# A nanobody against a Chloroflexota amino acid transporter

The target, an amino acid transporter from Chloroflexota, or possibly one domain of it: MTFPYTHWKPLALDEAAQLFRDAPFAWGVAGGYAVEQFLGAPIREHDDIDIVVFREDQRKVQGWLSGWQLFAADPPGTLRPWSSSEWLPFGIHDIWGHRAGADAWELQLMLLEADGDEWFSRRDARVRGLRKELLVRYGDLPCIRIDVQLMYKARGNRPKDQIDFQASLPLLTPEARAWLRQALRYEHPAGHPWLAALK

The starting nanobody (VHH): QVQLQESGGGLVQPGGSLRLSCAASGFTSSKYFIYWVRQAPEKGLEWVSTIMPDLGLIYYKDSVKGRFTVSRDNAKNTLYLQMNSLKPEDAAQYYCATLGRLQGRISYRGQGTQVTVSS

Here is the predicted structure of the unmutated complex.
């Protein structure tokens, strides 16, 4: 627990995939690697590895990662140990982890929200969809579908988010483009620079 | 026909330089996302550099920043990868590739050009 928040040695994509292989809960790759899988091409470096799981499965996740030390981002900007007996409530959704004995952060988990058969965005519950349609497989690798992943990236002004959007844009289906446009209208009522490109 | 052709590879000593070319034909390369990747024996593809369409912003893998430079000659429809201060770990088959829909395909990649760095 005693190393800087900036000290990362993230799992490689194949290491993360192996870690969650056969997990008894839904999971998927998110972030830059999910975009890379959609593109079918490595267009930039990745600084971290993001895995999504549903909040309802958090006890199964703890059991699956029993050899790991897990930390909840609570309050935002800080990390505290996440006890295996603790249920994380809505509002706490970002978890960092490392294997016991590691000297750096290795993995980020994000908790997804669901309401019965639907997932929904914690930022605006009008942004939602069927749980069964959220994860798309590339080979055996489940990933957040591209329009949802780009929605998550839309809050950032980071150069890597702009790279991911620009690379993805010409490959989006009309359906994905329309979905993303509507999601951005809900989550960014004052407007968003990507909306002009999504017409 | 859409085509990318890499050239300029060869054998150099550590600390040496090479300039690779990526000649595009059948499309205007400045309108497409173009990237350089490399593959060493027994390794997967490794991203090296990306040039974005229109504005031409260029991004580099951290380990090559300051040593590698991408440039473009629009009159020749050709991109260049200037590689300086070469290290043994830079030895690989180098490819350039497009990204984006082009004549019914999502991506085009050339045949590659071999860079060998003697240690």
């Amino acid at each position: 627990m005693t190393f800087p928040y900036t000290h990362w040695k993230p799992l490689a994509l194949d290491e993360a995939a192996q870690l969650f292989r056969d997990a008894p809960f839904a999971w998927g790759v998110a972030g830059g690697y999910a975009v890379e899988q959609f593109l079918g091409a490595p267009i930039r470096e990745h600084d971290d590895i993001d895995i999504v799981v549903f909040r309802e499965d958090q006890r199964k996740v703890q059991g699956w990662l029993s050899g790991w030390q897990l930390f909840a981002a609570d309050p935002p900007g800080t990390l505290r140990p996440w006890s295996s007996s603790e249920w994380l409530p809505f509002g706490i959704h970002d978890i960092w982890g490392h294997r016991a004995g590691a000297d750096a952060w290795e993995l980020q988990l994000m908790l997804l929200e669901a309401d019965g058969d639907e997932w929904f965005s914690r930022r605006d519950a009008r942004v939602r969809g069927l749980r069964k349609e959220l994860l798309v497989r590339y080979g055996d690798l489940p990933c957040i579908r591209i329009d949802v992943q780009l929605m998550y990236k839309a809050r950032g002004n980071r150069p890597k988010d702009q790279i991911d959007f620009q690379a993805s844009l010409p490959l989006l289906t009309p359906e994905a483009r329309a979905w993303l446009r509507q999601a951005l209208r809900y989550e960014h009522p004052a407007g968003h620079p990507w909306l002009a490109a999504l017409k | 026909q859409v085509q990318l052709q890499e050239s300029g590879g060869g054998l150099v000593q550590p600390g040496g330089s090479l300039r690779l070319s990526c000649a595009a034909s059948g499309f205007t390369s400045s309108k497409y996302f173009i990237y350089w990747v490399r593959q060493a024996p027994e390794k997967g593809l490794e991203w090296v550099s990306t040039i974005m369409p229109d504005l031409g912003l260029i991004y580099y893998k951290d380990s090559v920043k300051g040593r590698f430079t991408v440039s473009r000659d629009n009159a020749k429809n050709t991109l260049y990868l200037q590689m300086n201060s070469l290290k043994p770990e830079d030895a690989a088959q180098y490819y350039c590739a497009t990204l984006g829909r082009l004549q019914g395909r999502i991506s085009y990649r050339g045949q590659g050009t071999q860079v060998t760095v003697s240690s």

The site joined a target loop, running from Gly40 to Glu45, with a helical surface bearing target Leu39, Ile163, Ala167 and Leu171. On the binder, Tyr35 and Trp47 lay against the loop, Trp47 and Thr50 hydrogen-bonded to the backbone of target Ile43, and Lys61 formed a salt bridge with target Glu45. Binder residues Phe33, Met52, Tyr59, Leu99 and Ile106 covered the helical surface.

Residues are numbered sequentially along each chain, not by an antibody scheme, and belong to the binder unless marked as the target's. Every structure and every effect on binding was computed from predicted interfaces, and none was measured.

## The helical surface around target Ile163 and Leu171

The first mutant combined p.Tyr59Glu in CDR2 with p.Ile106Asn in CDR3. Tyr59 had rested on target Ile163, and Ile106 on target Leu171. The mutant was predicted to bind worse than the starting design, which remained the running best. It could not be placed reliably on the target. Both mutations set polar groups opposite aliphatic side chains, a plausible cost, although their effects could not be separated.

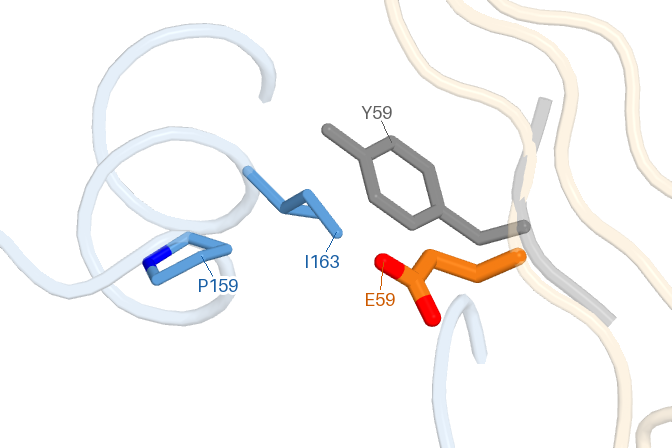
The p.Tyr59Glu mutation, with the old side chain in gray, the new one in orange, and target Pro159 and Ile163 in blue. In every panel, a dashed line is a polar contact in that particular model; a bond that most other predictions lack is treated as absent in the text.

The single mutation p.Arg101Ser shortened a CDR3 residue that had only grazed target Pro170 and Leu171. The result was a poorer predicted binder, with no dependable binding geometry. Such light contacts hardly explained the loss; the arginine may have helped to position the loop.

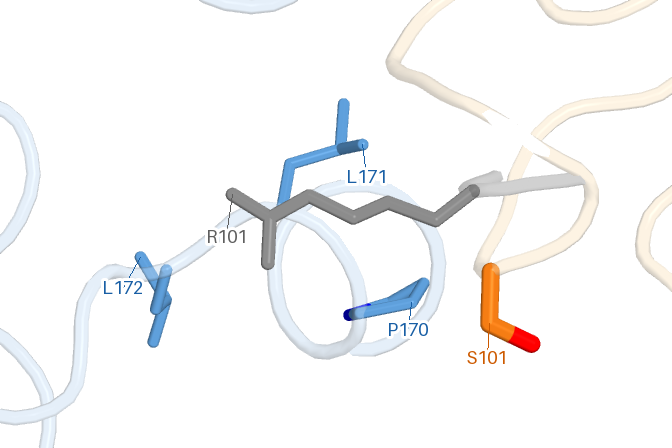
The p.Arg101Ser mutation beside target Pro170, Leu171 and Leu172.

Next, p.Thr50Met was paired with p.Ile106Tyr. Thr50, in CDR2, had hydrogen-bonded to the backbone of target Ile43, while Ile106 had met target Leu171. Together the mutations were expected to reduce affinity, and the modelled complex was uncertain. Methionine lacks the threonine hydroxyl and both replacements add bulk, so either lost bonding or crowding could have been responsible.

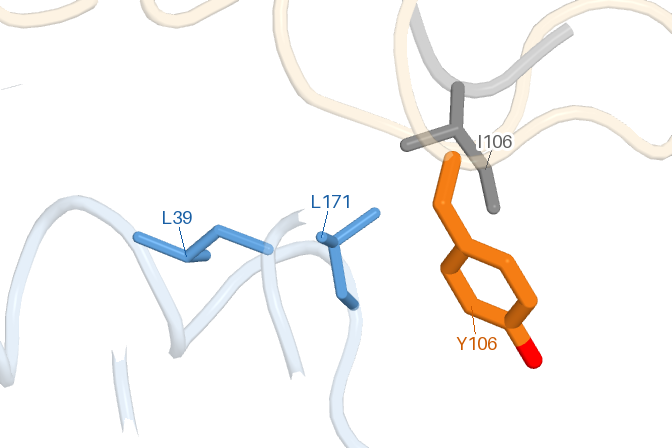
The p.Ile106Tyr mutation near target Leu39 and Leu171.

Another mutant joined p.Arg101Ser to p.Arg105Gly. Arg101 had brushed target Pro170 and Leu171, whereas Arg105 had no consistent partner. This mutant was predicted to bind worse than the starting design, and its placement was unresolved. Since the serine had been unfavorable alone, the result said little about position 105.

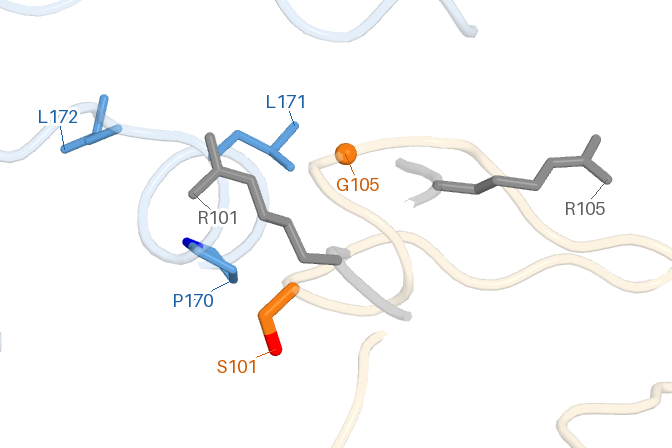
The p.Arg101Ser and p.Arg105Gly mutations with target Pro170, Leu171 and Leu172.

## Where the target loop meets the helices

In CDR1, p.Phe33Val replaced a ring that had spanned target Ile43, Ile163 and Ala167. It came with p.Ser107Gln, at a CDR3 position without lasting contacts. The pair was expected to enhance affinity, and both mutations entered the running best. Val33 touched only target Ala167, and Gln107 had no regular partner. A smaller residue at position 33 may have let the surfaces settle together, but neither mutation was tested alone.

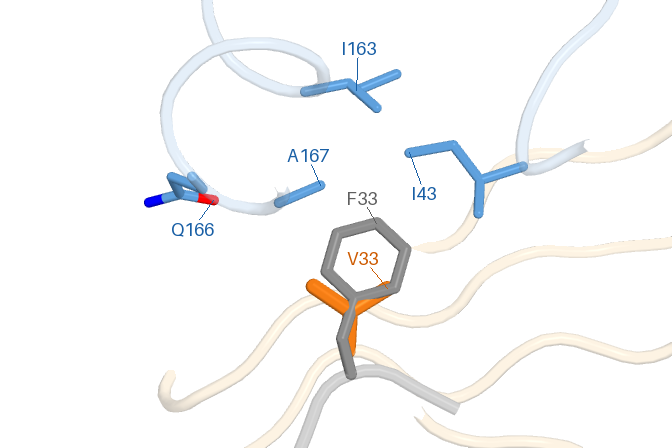
The p.Phe33Val mutation among target Ile43, Ile163, Gln166 and Ala167.

On this new background, p.Thr50Val was combined with p.Gly104Trp. Thr50 had bonded to the backbone of target Ile43, and Gly104 in CDR3 had made no persistent contact. The mutant was a far poorer predicted binder, for which no convincing complex emerged. Valine keeps the shape of threonine but its side chain cannot hydrogen-bond, while tryptophan needs much more room than glycine. Either change might have disrupted the fit.

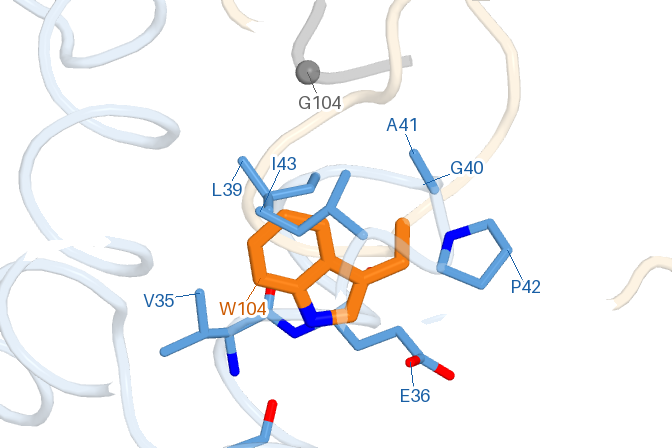
The p.Gly104Trp mutation, laid onto the earlier design's pose, with target Gly32, Val35, Glu36 and Leu39 through Ile43.

## CDR3 beside target Gly40 and Leu171

The mutation p.Gly100Leu added a side chain where glycine had made glancing contact with target Leu171. This mutant was predicted to bind better and became the running best. Leu100 itself still scarcely reached that leucine. The gains lay elsewhere: Tyr32 met target Pro170, Val33 reached target Gln166, and Met52 reached target Gln162. Replacing a flexible glycine may have restricted CDR3 and adjusted how the whole binder sat.

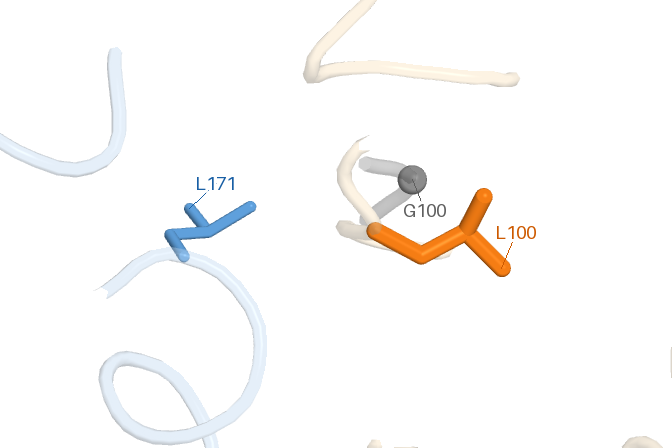
The p.Gly100Leu mutation next to target Leu171.

By now Gln107 was hydrogen-bonded to the backbone of target Gly40, and p.Gln107Tyr exchanged its amide for a phenol. Affinity was expected to fall sharply. No trustworthy arrangement of the complex was found. The rigid ring probably could not present a polar group where the flexible glutamine had placed one.

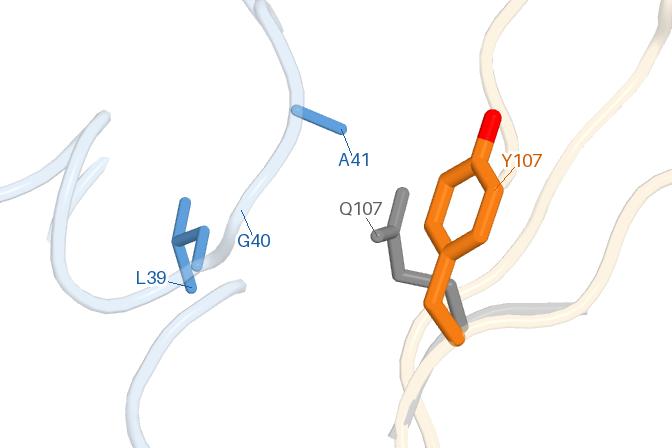
The p.Gln107Tyr mutation beside target Leu39, Gly40 and Ala41.

With p.Ile106Val, a side chain lying against target Leu171 lost one carbon. The mutant was a better predicted binder, and the valine was carried forward. Val106 kept the same partner, so the contacts offered no clear explanation.

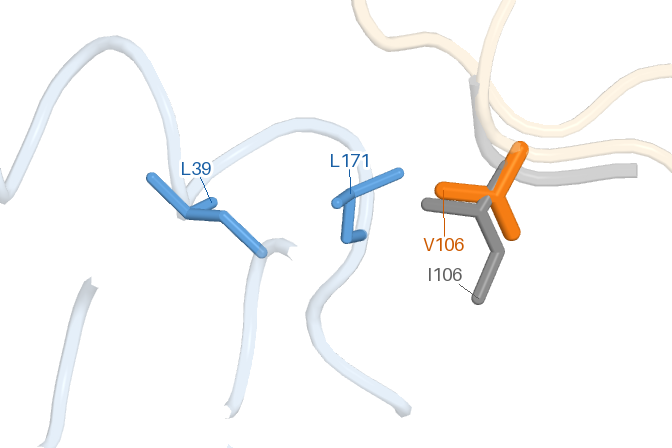
The p.Ile106Val mutation with target Leu39 and Leu171.

## CDR2 along the helical surface

The mutations p.Tyr32Phe and p.Tyr59Ala altered two tyrosines. Tyr32, in CDR1, had lain on target Pro170, and Tyr59 across target Pro159 and Ile163. Predicted binding was essentially unchanged, and neither mutation was retained. Phe32 preserved the proline contact, suggesting that the ring was sufficient there. Ala59 only skimmed target Ile163, but Leu57 came against target Pro159, perhaps in compensation.

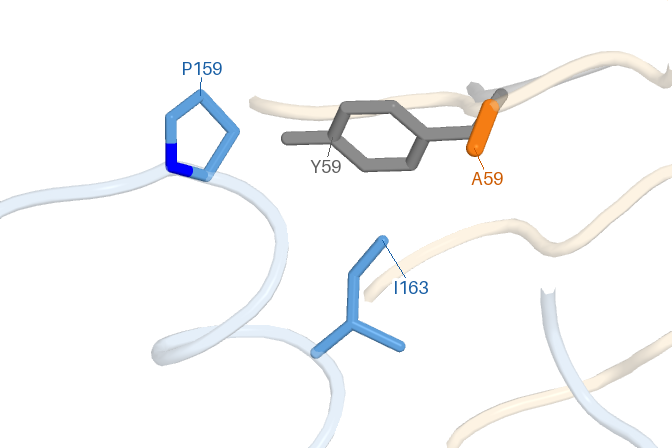
The p.Tyr59Ala mutation opposite target Pro159 and Ile163.

Within CDR2, p.Pro53Arg accompanied p.Tyr59Ile. Pro53 had contacted target Gln166, and Tyr59 had covered target Pro159 and Ile163. The mutant was predicted to bind far worse. It adopted a different orientation, with Ile59 on target Ile43 and Arg53 just reaching target Leu171. Because the previous mutant had tolerated losing Tyr59, suspicion fell on the loss of the loop-constraining proline, although isoleucine could have carried its own cost.

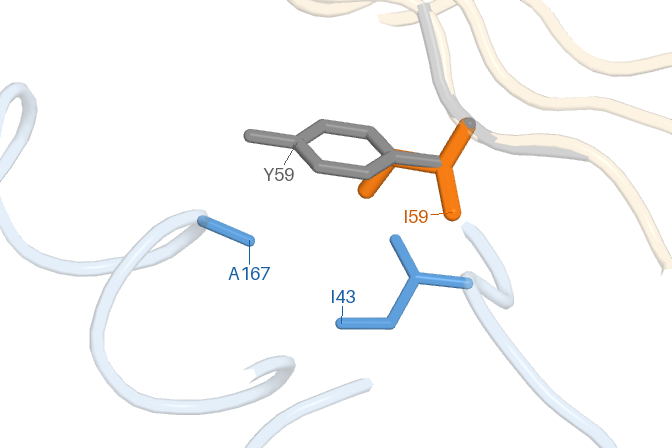
The p.Tyr59Ile mutation with target Ile43 and Ala167, the old binder laid onto the new pose.

The next mutant carried p.Met52Leu and p.Arg101Ser. Met52 had stretched over target Gln162, Ile163 and Gln166, and Arg101 had by this stage acquired a hydrogen bond to the backbone of target Leu171. A large reduction in affinity was predicted. Leu52 no longer reached target Gln162, Tyr32 left target Pro170, and Val106 left target Leu171. Ser101 touched both of those target residues and bonded to the proline's backbone, while Arg105 bonded to the backbone of target Phe38 and met target Leu171. The new hydrogen bonds apparently did not repay the lost packing.

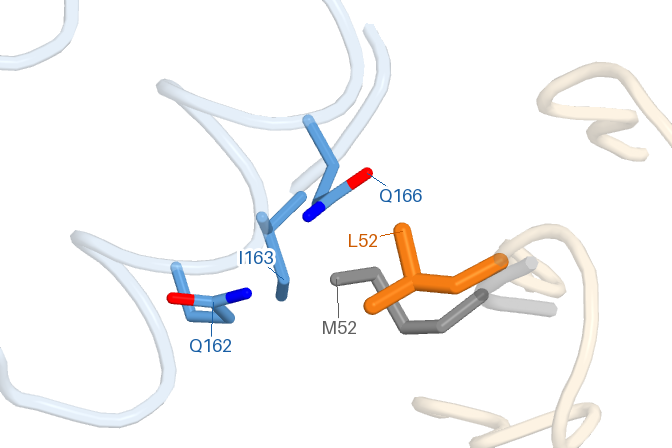
The p.Met52Leu mutation against target Gln162, Ile163 and Gln166.

## The surface around target Leu39

In CDR3, p.Leu99Pro was combined with p.Arg101Phe. Leu99 had sat against target Leu39 and Ala41, and Arg101 had bonded to the backbone of target Leu171. This was a much poorer predicted binder. Pro99 faced target Ala167 and Leu171 instead, and Phe101 touched the latter without a hydrogen bond. Met52, Pro53 and Tyr59 each lost a helical contact, suggesting that a change in CDR3 had unsettled CDR2 as well.

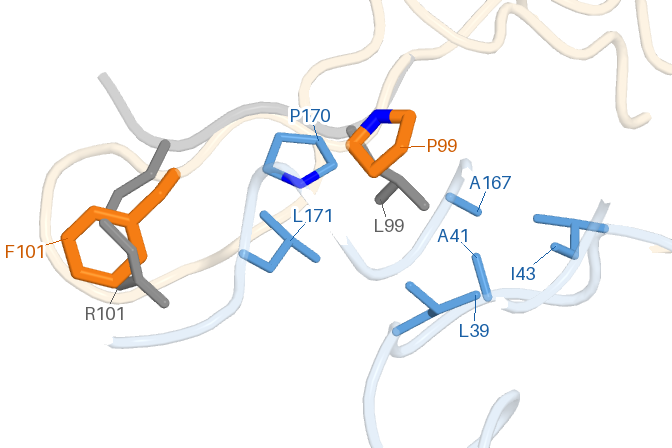
The p.Leu99Pro and p.Arg101Phe mutations among target Leu39, Ala41, Ile43, Ala167, Pro170 and Leu171.

The mutation p.Met52Leu returned with p.Gln107Ile. The methionine had contacted target Gln162, Ile163 and Gln166, and the binder's glutamine had bonded to the backbone of target Gly40. The pair was expected to reduce affinity greatly. Leu52 again fell short of target Gln162, and Ile107 touched target Gly40 without bonding. Tyr32, Pro53 and Val106 lost their partners, although Arg105 engaged target Phe38 and Leu39. Branched leucine may lack the reach of methionine, but it was never examined alone.

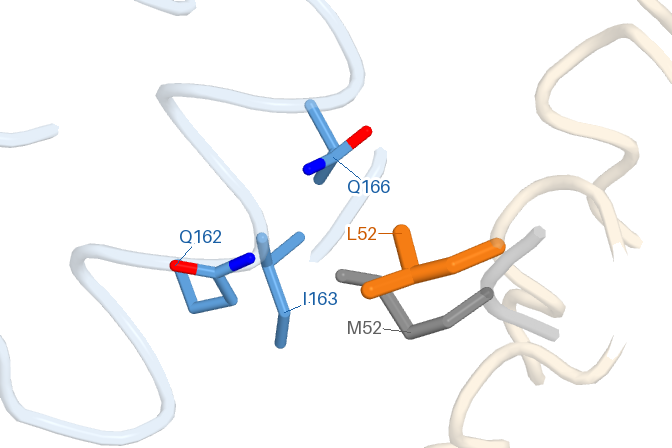
The p.Met52Leu mutation alongside target Gln162, Ile163 and Gln166.

The mutations p.Thr50His and p.Gln107Phe replaced residues that had hydrogen-bonded to the target backbone at Ile43 and Gly40, respectively. The mutant was predicted to bind far worse and could not be positioned with confidence. As with earlier replacements of Thr50 and Gln107, the result suggested that the target loop needed polar partners of the appropriate size.

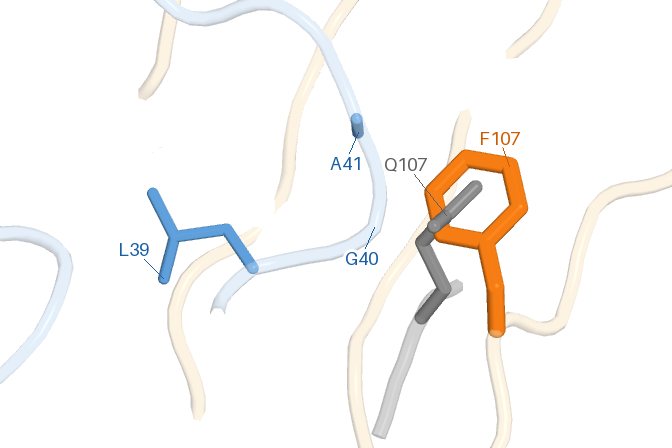
The p.Gln107Phe mutation near target Leu39, Gly40 and Ala41.

Then p.Leu100Gly restored the original glycine, together with p.Val106Leu. Leu100 had lightly touched target Leu171, against which Val106 had rested. The outcome was a far poorer predicted binder with no well-defined complex. This agreed with the earlier benefit of leucine at position 100, though Leu106 may have contributed to the loss.

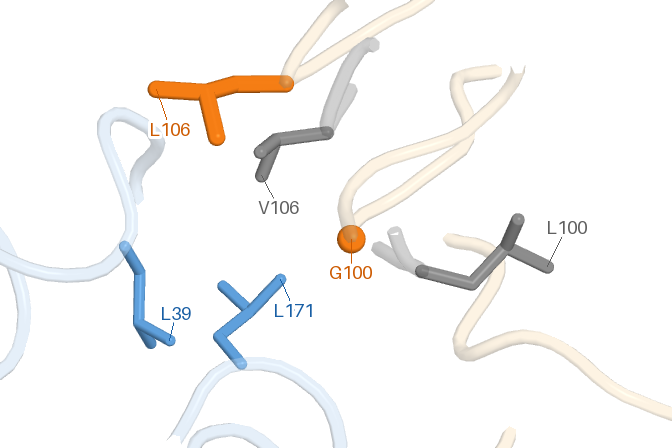
The p.Val106Leu and p.Leu100Gly mutations with target Leu39 and Leu171.

The isomeric exchange p.Leu99Ile moved the branch point of a side chain in contact with target Leu39 and Ala41. It was expected to reduce affinity. Ile99 lay against target Leu39 and Leu171, and Gln107 gained contacts with target Gly40 and the backbone of target Leu39, but Pro53 parted from target Gln166. Side-chain shape therefore seemed to matter here, beyond hydrophobicity alone.

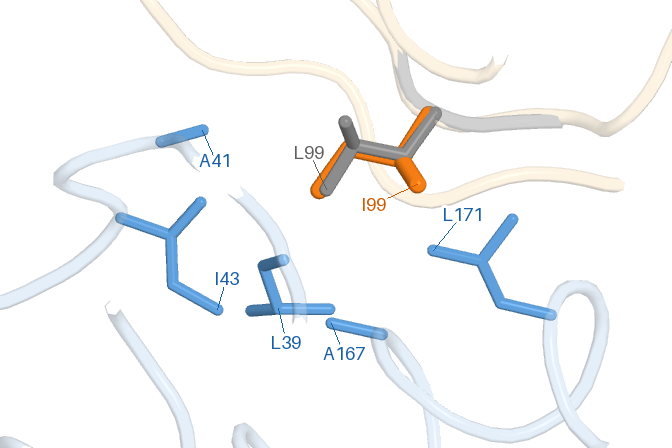
The p.Leu99Ile mutation among target Leu39, Ala41, Ile43, Ala167 and Leu171.

The CDR2 mutation p.Gly56Ser was paired with p.Val106Arg. Gly56 had no stable contact, and Val106 had leaned on target Leu171. The mutant was predicted to bind better and became the running best. Arg106 kept the leucine contact and added a hydrogen bond to the backbone of target Phe38, while Leu99 traded target Ala41 for target Leu171. Arginine probably suited the position because its aliphatic stem can cover a leucine while its tip reaches a carbonyl. Ser56 found no lasting partner, but an indirect contribution could not be excluded.

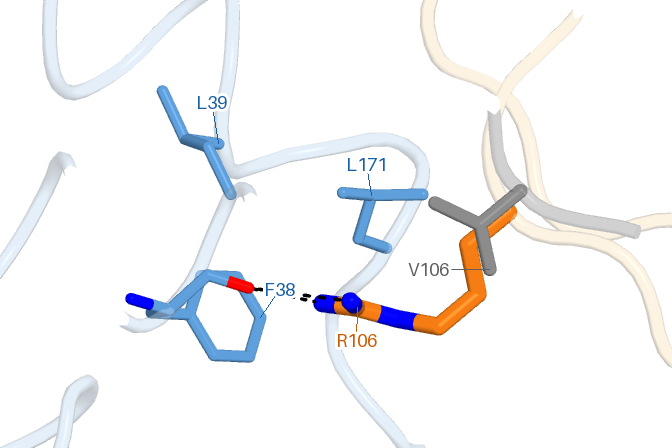
The p.Val106Arg mutation beside target Phe38, Leu39 and Leu171.

## The interface as a whole

That mutant was the best design overall, carrying p.Phe33Val, p.Gly56Ser, p.Gly100Leu, p.Ile106Arg and p.Ser107Gln relative to the start. It was predicted to bind far better than the starting nanobody, and its interface was modelled with confidence.

Its sequence: QVQLQESGGGLVQPGGSLRLSCAASGFTSSKYVIYWVRQAPEKGLEWVSTIMPDLSLIYYKDSVKGRFTVSRDNAKNTLYLQMNSLKPEDAAQYYCATLLRLQGRRQYRGQGTQVTVSS

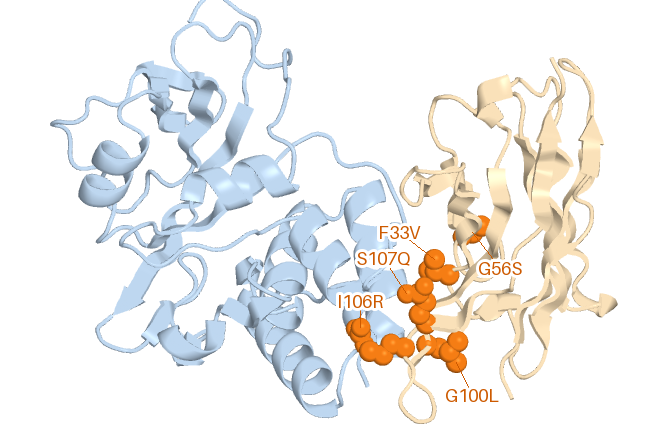
The whole final complex, with the target in pale blue, the binder in pale orange, and side chains that differ from the start as orange spheres.

Along the target loop, the predictions favored small, polar Thr50 facing the backbone of target Ile43, although it was only ever replaced alongside another mutation. Tyr35, Trp47 and Lys61 still supplied aromatic packing and a salt bridge, but were never varied. Glutamine was preferred to aromatic or branched residues at position 107, even though its bond to target Gly40 was not a steady feature of the final complex.

On the helical surface, the favored design had an aromatic ring at position 32 against target Pro170, compact Val33 against target Gln166 and Ala167, and flexible Met52 beside Pro53 at target Gln166. Around target Leu39 and Leu171, the predictions favored leucines at positions 99 and 100, with arginines at 101 and 106 that combined packing with hydrogen bonds to the target backbone. They argued against serine at 101, isoleucine at 99, glycine at 100 and tyrosine at 107, and, less directly, against leucine at 52, arginine at 53, tryptophan at 104 and giving up the hydroxyl at 50.